# Minibinder substitutions against a Streptomyces TetR-family regulator

The target was a bacterial regulatory protein of the TetR family, from Streptomyces. All structures and binding effects described here were predicted by computation, not measured.

Target sequence: MRADAVRNREKVFDEARRAVADGETGLTLNELARRAGVGVGTVYRVFPTQRAMLESVLEEAVRRLADAAEEARGRPDPASALVDFLRTALAAALDRPGLMDVLITGSDETESLSRAKGELVAAVSGLLGLVRPEPALTGENLLKLLCGLVHAVGEHPVERRAAAADAYLALLRGGLAPNSSAPPGP

Starting minibinder: SRSRRRLIADPLLFFRILKRVVSRAIRNAREEGGEGAEEEARERVELFLEIARAYGRAYRRALRQAD

The predicted pose of the binder on its target:
Amino acid sequence: MRADAVRNREKVFDEARRAVADGETGLTLNELARRAGVGVGTVYRVFPTQRAMLESVLEEAVRRLADAAEEARGRPDPASALVDFLRTALAAALDRPGLMDVLITGSDETESLSRAKGELVAAVSGLLGLVRPEPALTGENLLKLLCGLVHAVGEHPVERRAAAADAYLALLRGGLAPNSSAPPGP
Amino acid sequence: SRSRRRLIADPLLFFRILKRVVSRAIRNAREEGGEGAEEEARERVELFLEIARAYGRAYRRALRQAD
């Protein structure tokens, strides 16, 4: 691979990351080319579509969430591990515009993101199984619920978001975990 | 090019999931009894409504952008 081609691909990725981080998740590939200072053909060789660009930029964040969910499965208190994971995922989604969109969309354009999402869903479903939630709640459904929480937290002023997130996660904990009232021992 | 908003894919499914989870949380607050159990249940209802309204606003925004 020529050195010029490697540099041009890096310019395109760097500009795409910057645009997505700034909330421009719908930036066109023509606009991306203009900002990166490369020809439009170069951008299309890196990203065949605008959606593929978004998926590619956010894939690392999805993989980190999958890793966090898998690590949470190894912890001794599954209910606390689930809450901590949801807090991590909520923070990641608030920090990275478009992350919830790629997580809940039913069809992916890139195979690499599809695999990363599959790993995430499997790890979250496994973690839910350790907590013993209601049978109809799946890892996919929990990620959809998380999407609603992201929007609800995001409507608060920045300085109040942590408290709102804590209140919402406490609500979910109360509904996801088994009743803590165990029968009294003999 | 046409873009589809996928952020809010199925509002009926979202509300069913949220209602199920919150209904359990409300029952647990009442079943634990004690002083303040009904006030705790009310607070959980208010949080449910807050989340549901935020989702509804996001869903309506997504519909307008799809037009």

## Round 1: V22I

Val22, in the binder's first helix, rested against the target's Leu171. With isoleucine there, predicted binding was reduced. Ile22 still reached only Leu171, while the binder's Arg20 lost its salt bridge to target Glu134. The extra methyl group may have nudged the helix without finding a new partner.

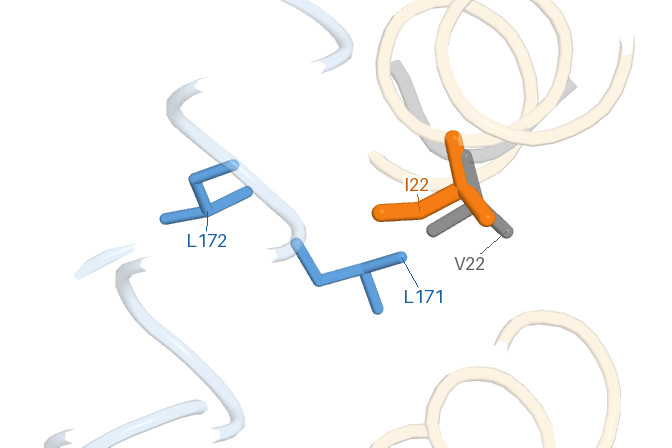
V22I beside target Leu171 and Leu172, with the old side chain gray, the new one orange and target residues blue. Dashes in these pictures mark polar contacts in a single prediction; only those that persist from model to model count as bonds in the text.

## Round 2: V21Q

The binder's Val21 nestled among target Leu172, Gly175 and Leu176. Glutamine was predicted to be severely damaging, and no reliable binding pose emerged. A longer, polar side chain probably fitted poorly into this hydrophobic patch, where its amide would struggle to find hydrogen-bond partners.

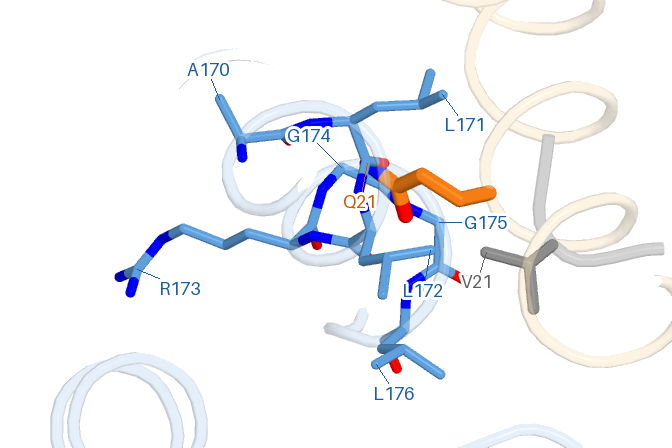
V21Q laid onto the earlier design's pose, with target residues Ala170 through Leu176.

## Round 3: L47W/Y55F

In the binder's second helix, Leu47 lay against target Ala167, Tyr168 and Leu171, and Tyr55 against Gly148. The pair of substitutions ranked far worse, and the binder could not be placed with confidence. Tryptophan may have been too bulky, but the loss of the tyrosine hydroxyl could also have mattered.

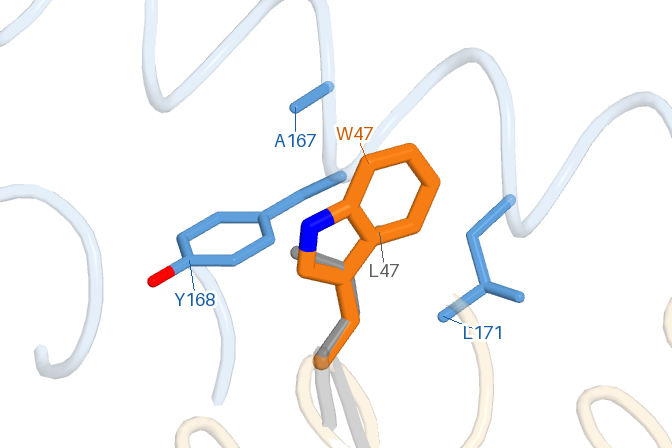
L47W with target Ala167, Tyr168 and Leu171.

## Round 4: L7W/I51M

Leu7, in a binder loop, only grazed target Ile104, Cys147 and His151, whereas Ile51 in the second helix contacted Leu149 and Tyr168. The predicted effect was negative. Trp7 settled against Ile104 and Cys147 and Met51 kept the same partners, but the binder's Leu47 lost touch with target Leu171. Either substitution could have disturbed the fit.

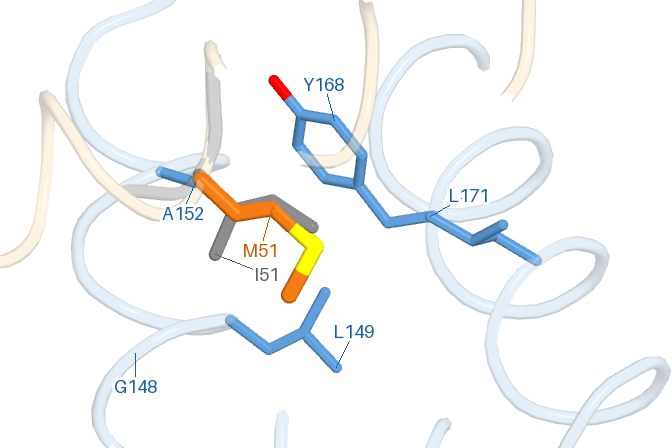
I51M with target Gly148, Leu149, Ala152, Tyr168 and Leu171.

## Round 5: E31D/E50K

The binder's Glu31 had no consistent target partner, while its Glu50 leaned on target Tyr168 and hydrogen-bonded to it. This variant underperformed badly in silico and yielded no trustworthy pose. Lysine reverses the charge and cannot accept a hydrogen bond, making E50K the likelier cause, although it was not tested alone.

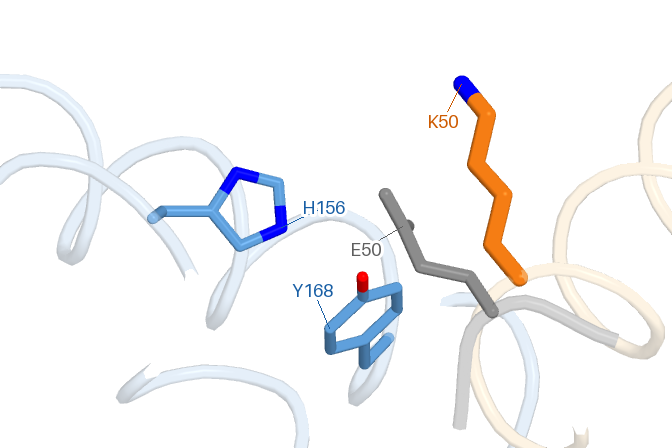
E50K near target His156 and Tyr168.

## Round 6: L18F

Leu18, in the binder's first helix, met target Leu145. Phenylalanine ranked worse. Its ring touched both Leu145 and Leu172, but the binder's Leu47 came away from target Leu171. Making room for the ring apparently cost packing on the other helix.

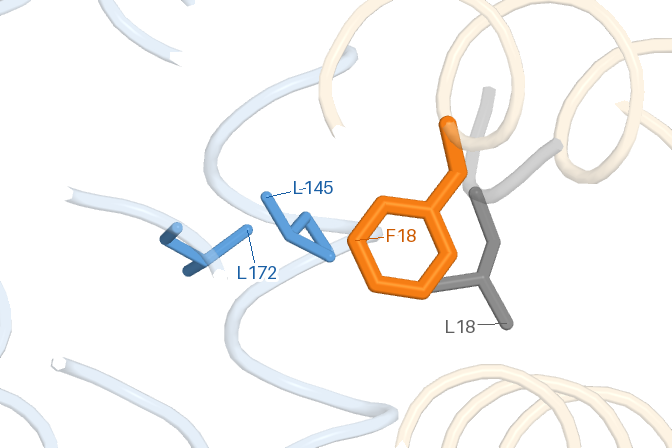
L18F with target Leu145 and Leu172.

## Round 7: A25I

The binder's Ala25 sat against target Gly174. Isoleucine sharply reduced predicted binding, leaving no dependable pose. Glycine lets a neighbouring helix approach very closely, and a branched side chain probably wedged the two apart.

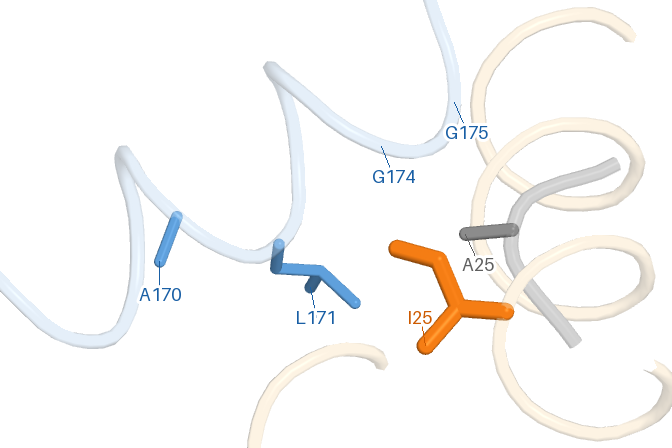
A25I with target Ala170, Leu171, Gly174 and Gly175.

## Round 8: R24N

Arg24, in the binder's first helix, touched target Gly175 and hydrogen-bonded to the backbone of Ala177. Predicted binding was improved, and R24N entered the working design. Asn24 stayed against Gly175 and bonded to the backbones of target Gly175 and Glu134. The binder's Arg20 traded its Glu134 salt bridge for contact with Pro135. A short amide plausibly suited this exposed backbone, with less flexibility to lose than arginine.

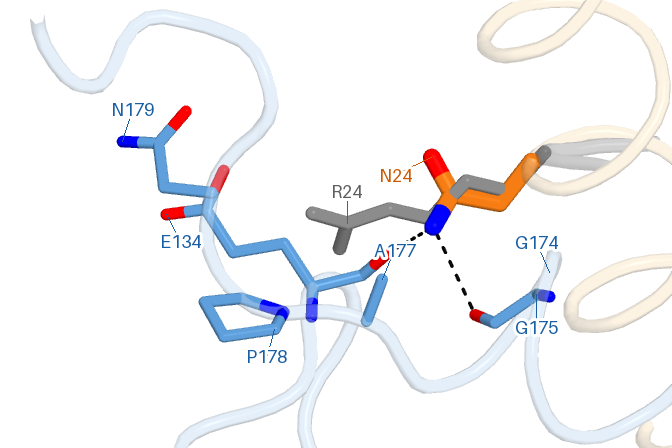
R24N with target Glu134, Gly174, Gly175 and Ala177 through Asn179.

## Round 9: E50N

This substitution changed only the binder's Glu50, the hydrogen-bond partner of target Tyr168. The predicted effect was strongly negative. Asn50 still touched the tyrosine but made no hydrogen bond, and several first-helix contacts disappeared too. As with lysine in round 5, the result suggested a need for glutamate's reach and negative charge.

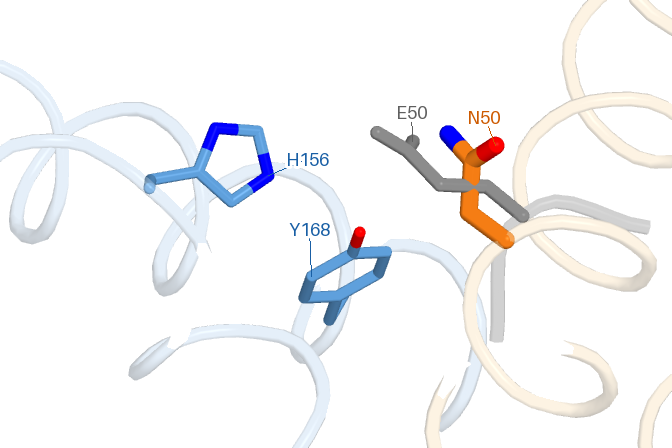
E50N near target His156 and Tyr168.

## Round 10: R27N

Arg27, in the binder's first helix, made no lasting contact with the target. Predicted binding was essentially unchanged, and the working design kept arginine. Asn27 likewise found no partner, which probably explained the tolerance. Contacts elsewhere shifted without net benefit.

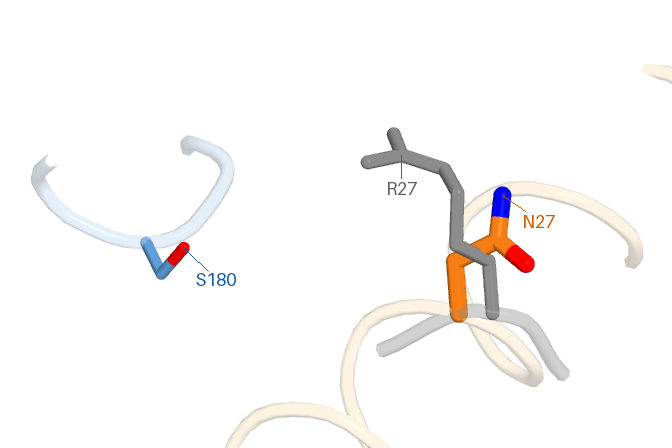
R27N with target Ser180.

## Round 11: R44Y

Arg44, in the binder's second helix, lay across target Leu171. Tyrosine outperformed it in silico and joined R24N in the working design. Tyr44 touched the same leucine, so no new partner explained the gain. An uncharged aromatic ring may simply have covered that hydrophobic side chain better.

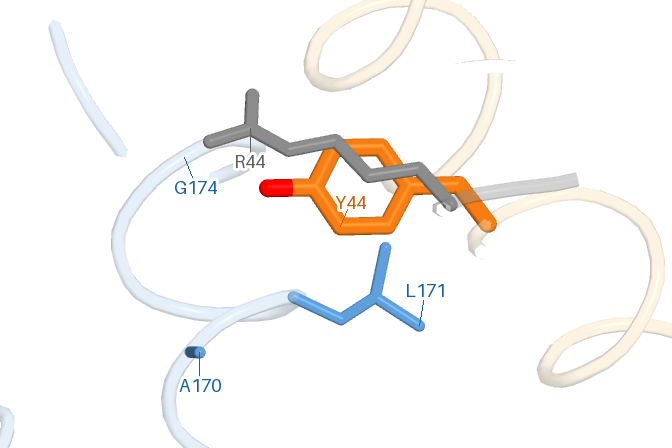
R44Y with target Ala170, Leu171 and Gly174.

## Round 12: F14H

The binder's Phe14 contacted target Lys144, Leu145 and Gly148. Histidine ranked about the same and was not carried forward. However, the binder adopted a different pose, with His14 against target Ala167 and Tyr168. The tie therefore did not show that histidine could fill phenylalanine's original role.

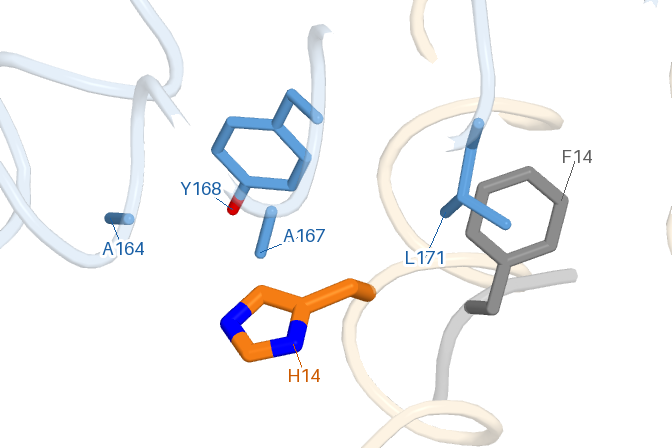
F14H with target Ala164, Ala167, Tyr168 and Leu171, the old binder laid onto the new pose.

## Round 13: I17L/L47A

The binder's Ile17 touched target Asn141 and Leu145, and its Leu47 touched Ala167, Tyr168 and Leu171. Together the substitutions were predicted to be advantageous, and both passed into the working design. Leu17 retained the same partners, while Ala47 kept Tyr168 and Leu171. The binder's Val21 shifted from target Gly175 toward Leu171, and Asn24 lost its bond to Glu134. Less bulk at 47, or leucine's shape and helix preference at 17, may have seated the helices better; neither could be credited alone.

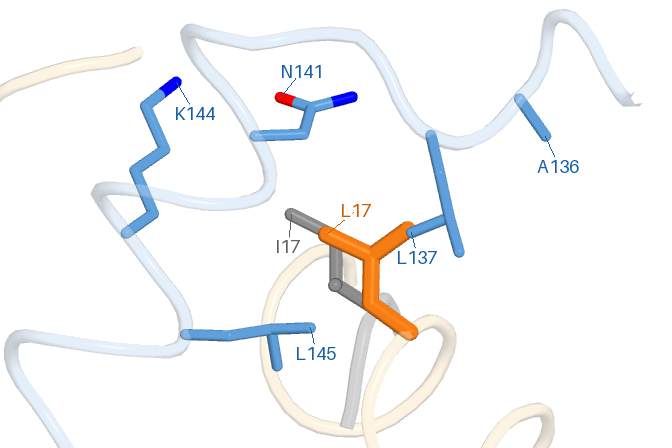
I17L with target Ala136, Leu137, Asn141, Lys144 and Leu145.

## Round 14: E46R

Glu46, in the binder's second helix, had no steady partner on the target. The charge reversal was predicted to be tolerated but brought no gain, so glutamate stayed. Arg46 also remained out of contact, suggesting that charge mattered little here.

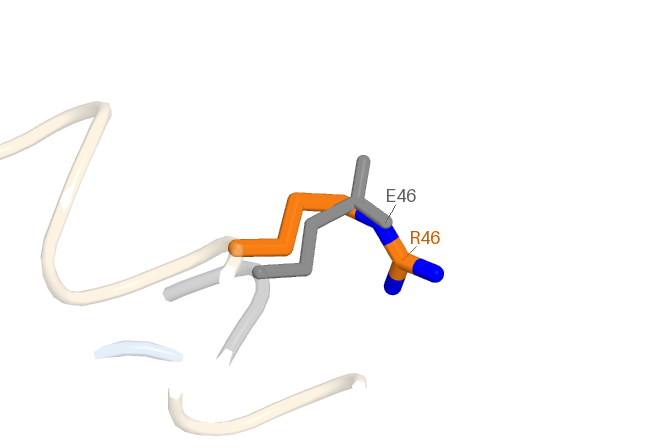
E46R, with no target residue close enough to be drawn.

## Round 15: L17F/A47L

The binder's Leu17 adjoined target Asn141 and Leu145, and its Ala47 adjoined Tyr168 and Leu171. Enlarging both ranked far worse, and the working design stood. Phe17 left its predecessor's partners for target Leu137. Leu47 regained Ala167, and the binder's Val21 moved back from Leu171 to Gly175. Because earlier designs had accommodated Leu47, the displaced ring was the stronger suspect, though both substitutions may have contributed.

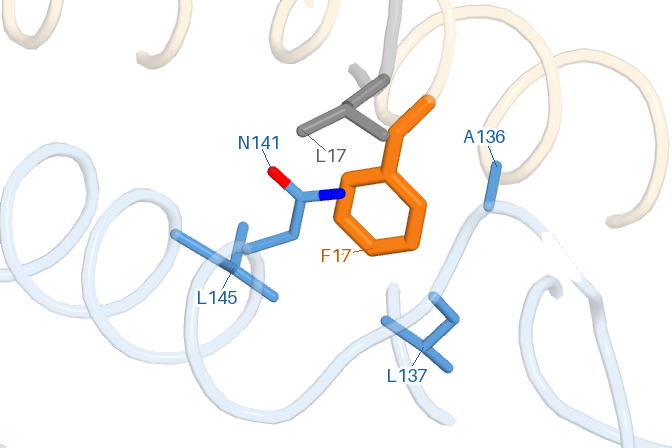
L17F with target Ala136, Leu137, Asn141 and Leu145.

## The final design

The best design, from round 13, carried I17L/R24N/R44Y/L47A. It ranked far better than the starting minibinder and had a confidently predicted interface.

Final sequence: SRSRRRLIADPLLFFRLLKRVVSNAIRNAREEGGEGAEEEAREYVEAFLEIARAYGRAYRRALRQAD

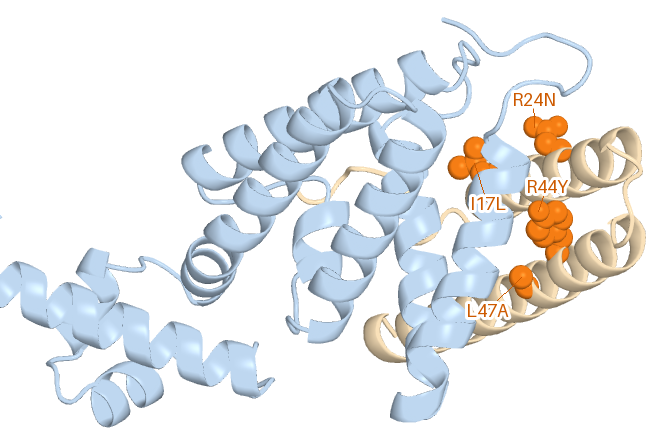
The final complex, with the target pale blue, the binder pale orange and side chains that differ from the start as orange spheres.

## What this target wants from a binder

The predictions favored two binder helices covering target Leu145, Tyr168, Leu171 and Leu172 with closely fitted, mostly nonpolar side chains. On the first helix, this meant Phe14, leucines at 17 and 18, and valines at 21 and 22. Opposite target Gly174 and Gly175, they favored a small Ala25, flanked by Asn24 and Asn28 bonding to the target backbone.

On the second helix, they favored Tyr44 over target Leu171 and Glu50 hydrogen-bonded to Tyr168. Ala47 was favored in combination with Leu17. The binder's Ile51, Ala54 and Ala58 extended the packing, and its Arg57 formed a salt bridge with target Glu155, though none of these was varied alone.

The predictions argued against extra bulk at binder positions 18, 22 and 25, and less certainly at 17 and 47. They also disfavored a polar side chain at 21 and the loss of Glu50. Positions 27 and 46, away from the target, accepted the substitutions tried but offered no predicted gain.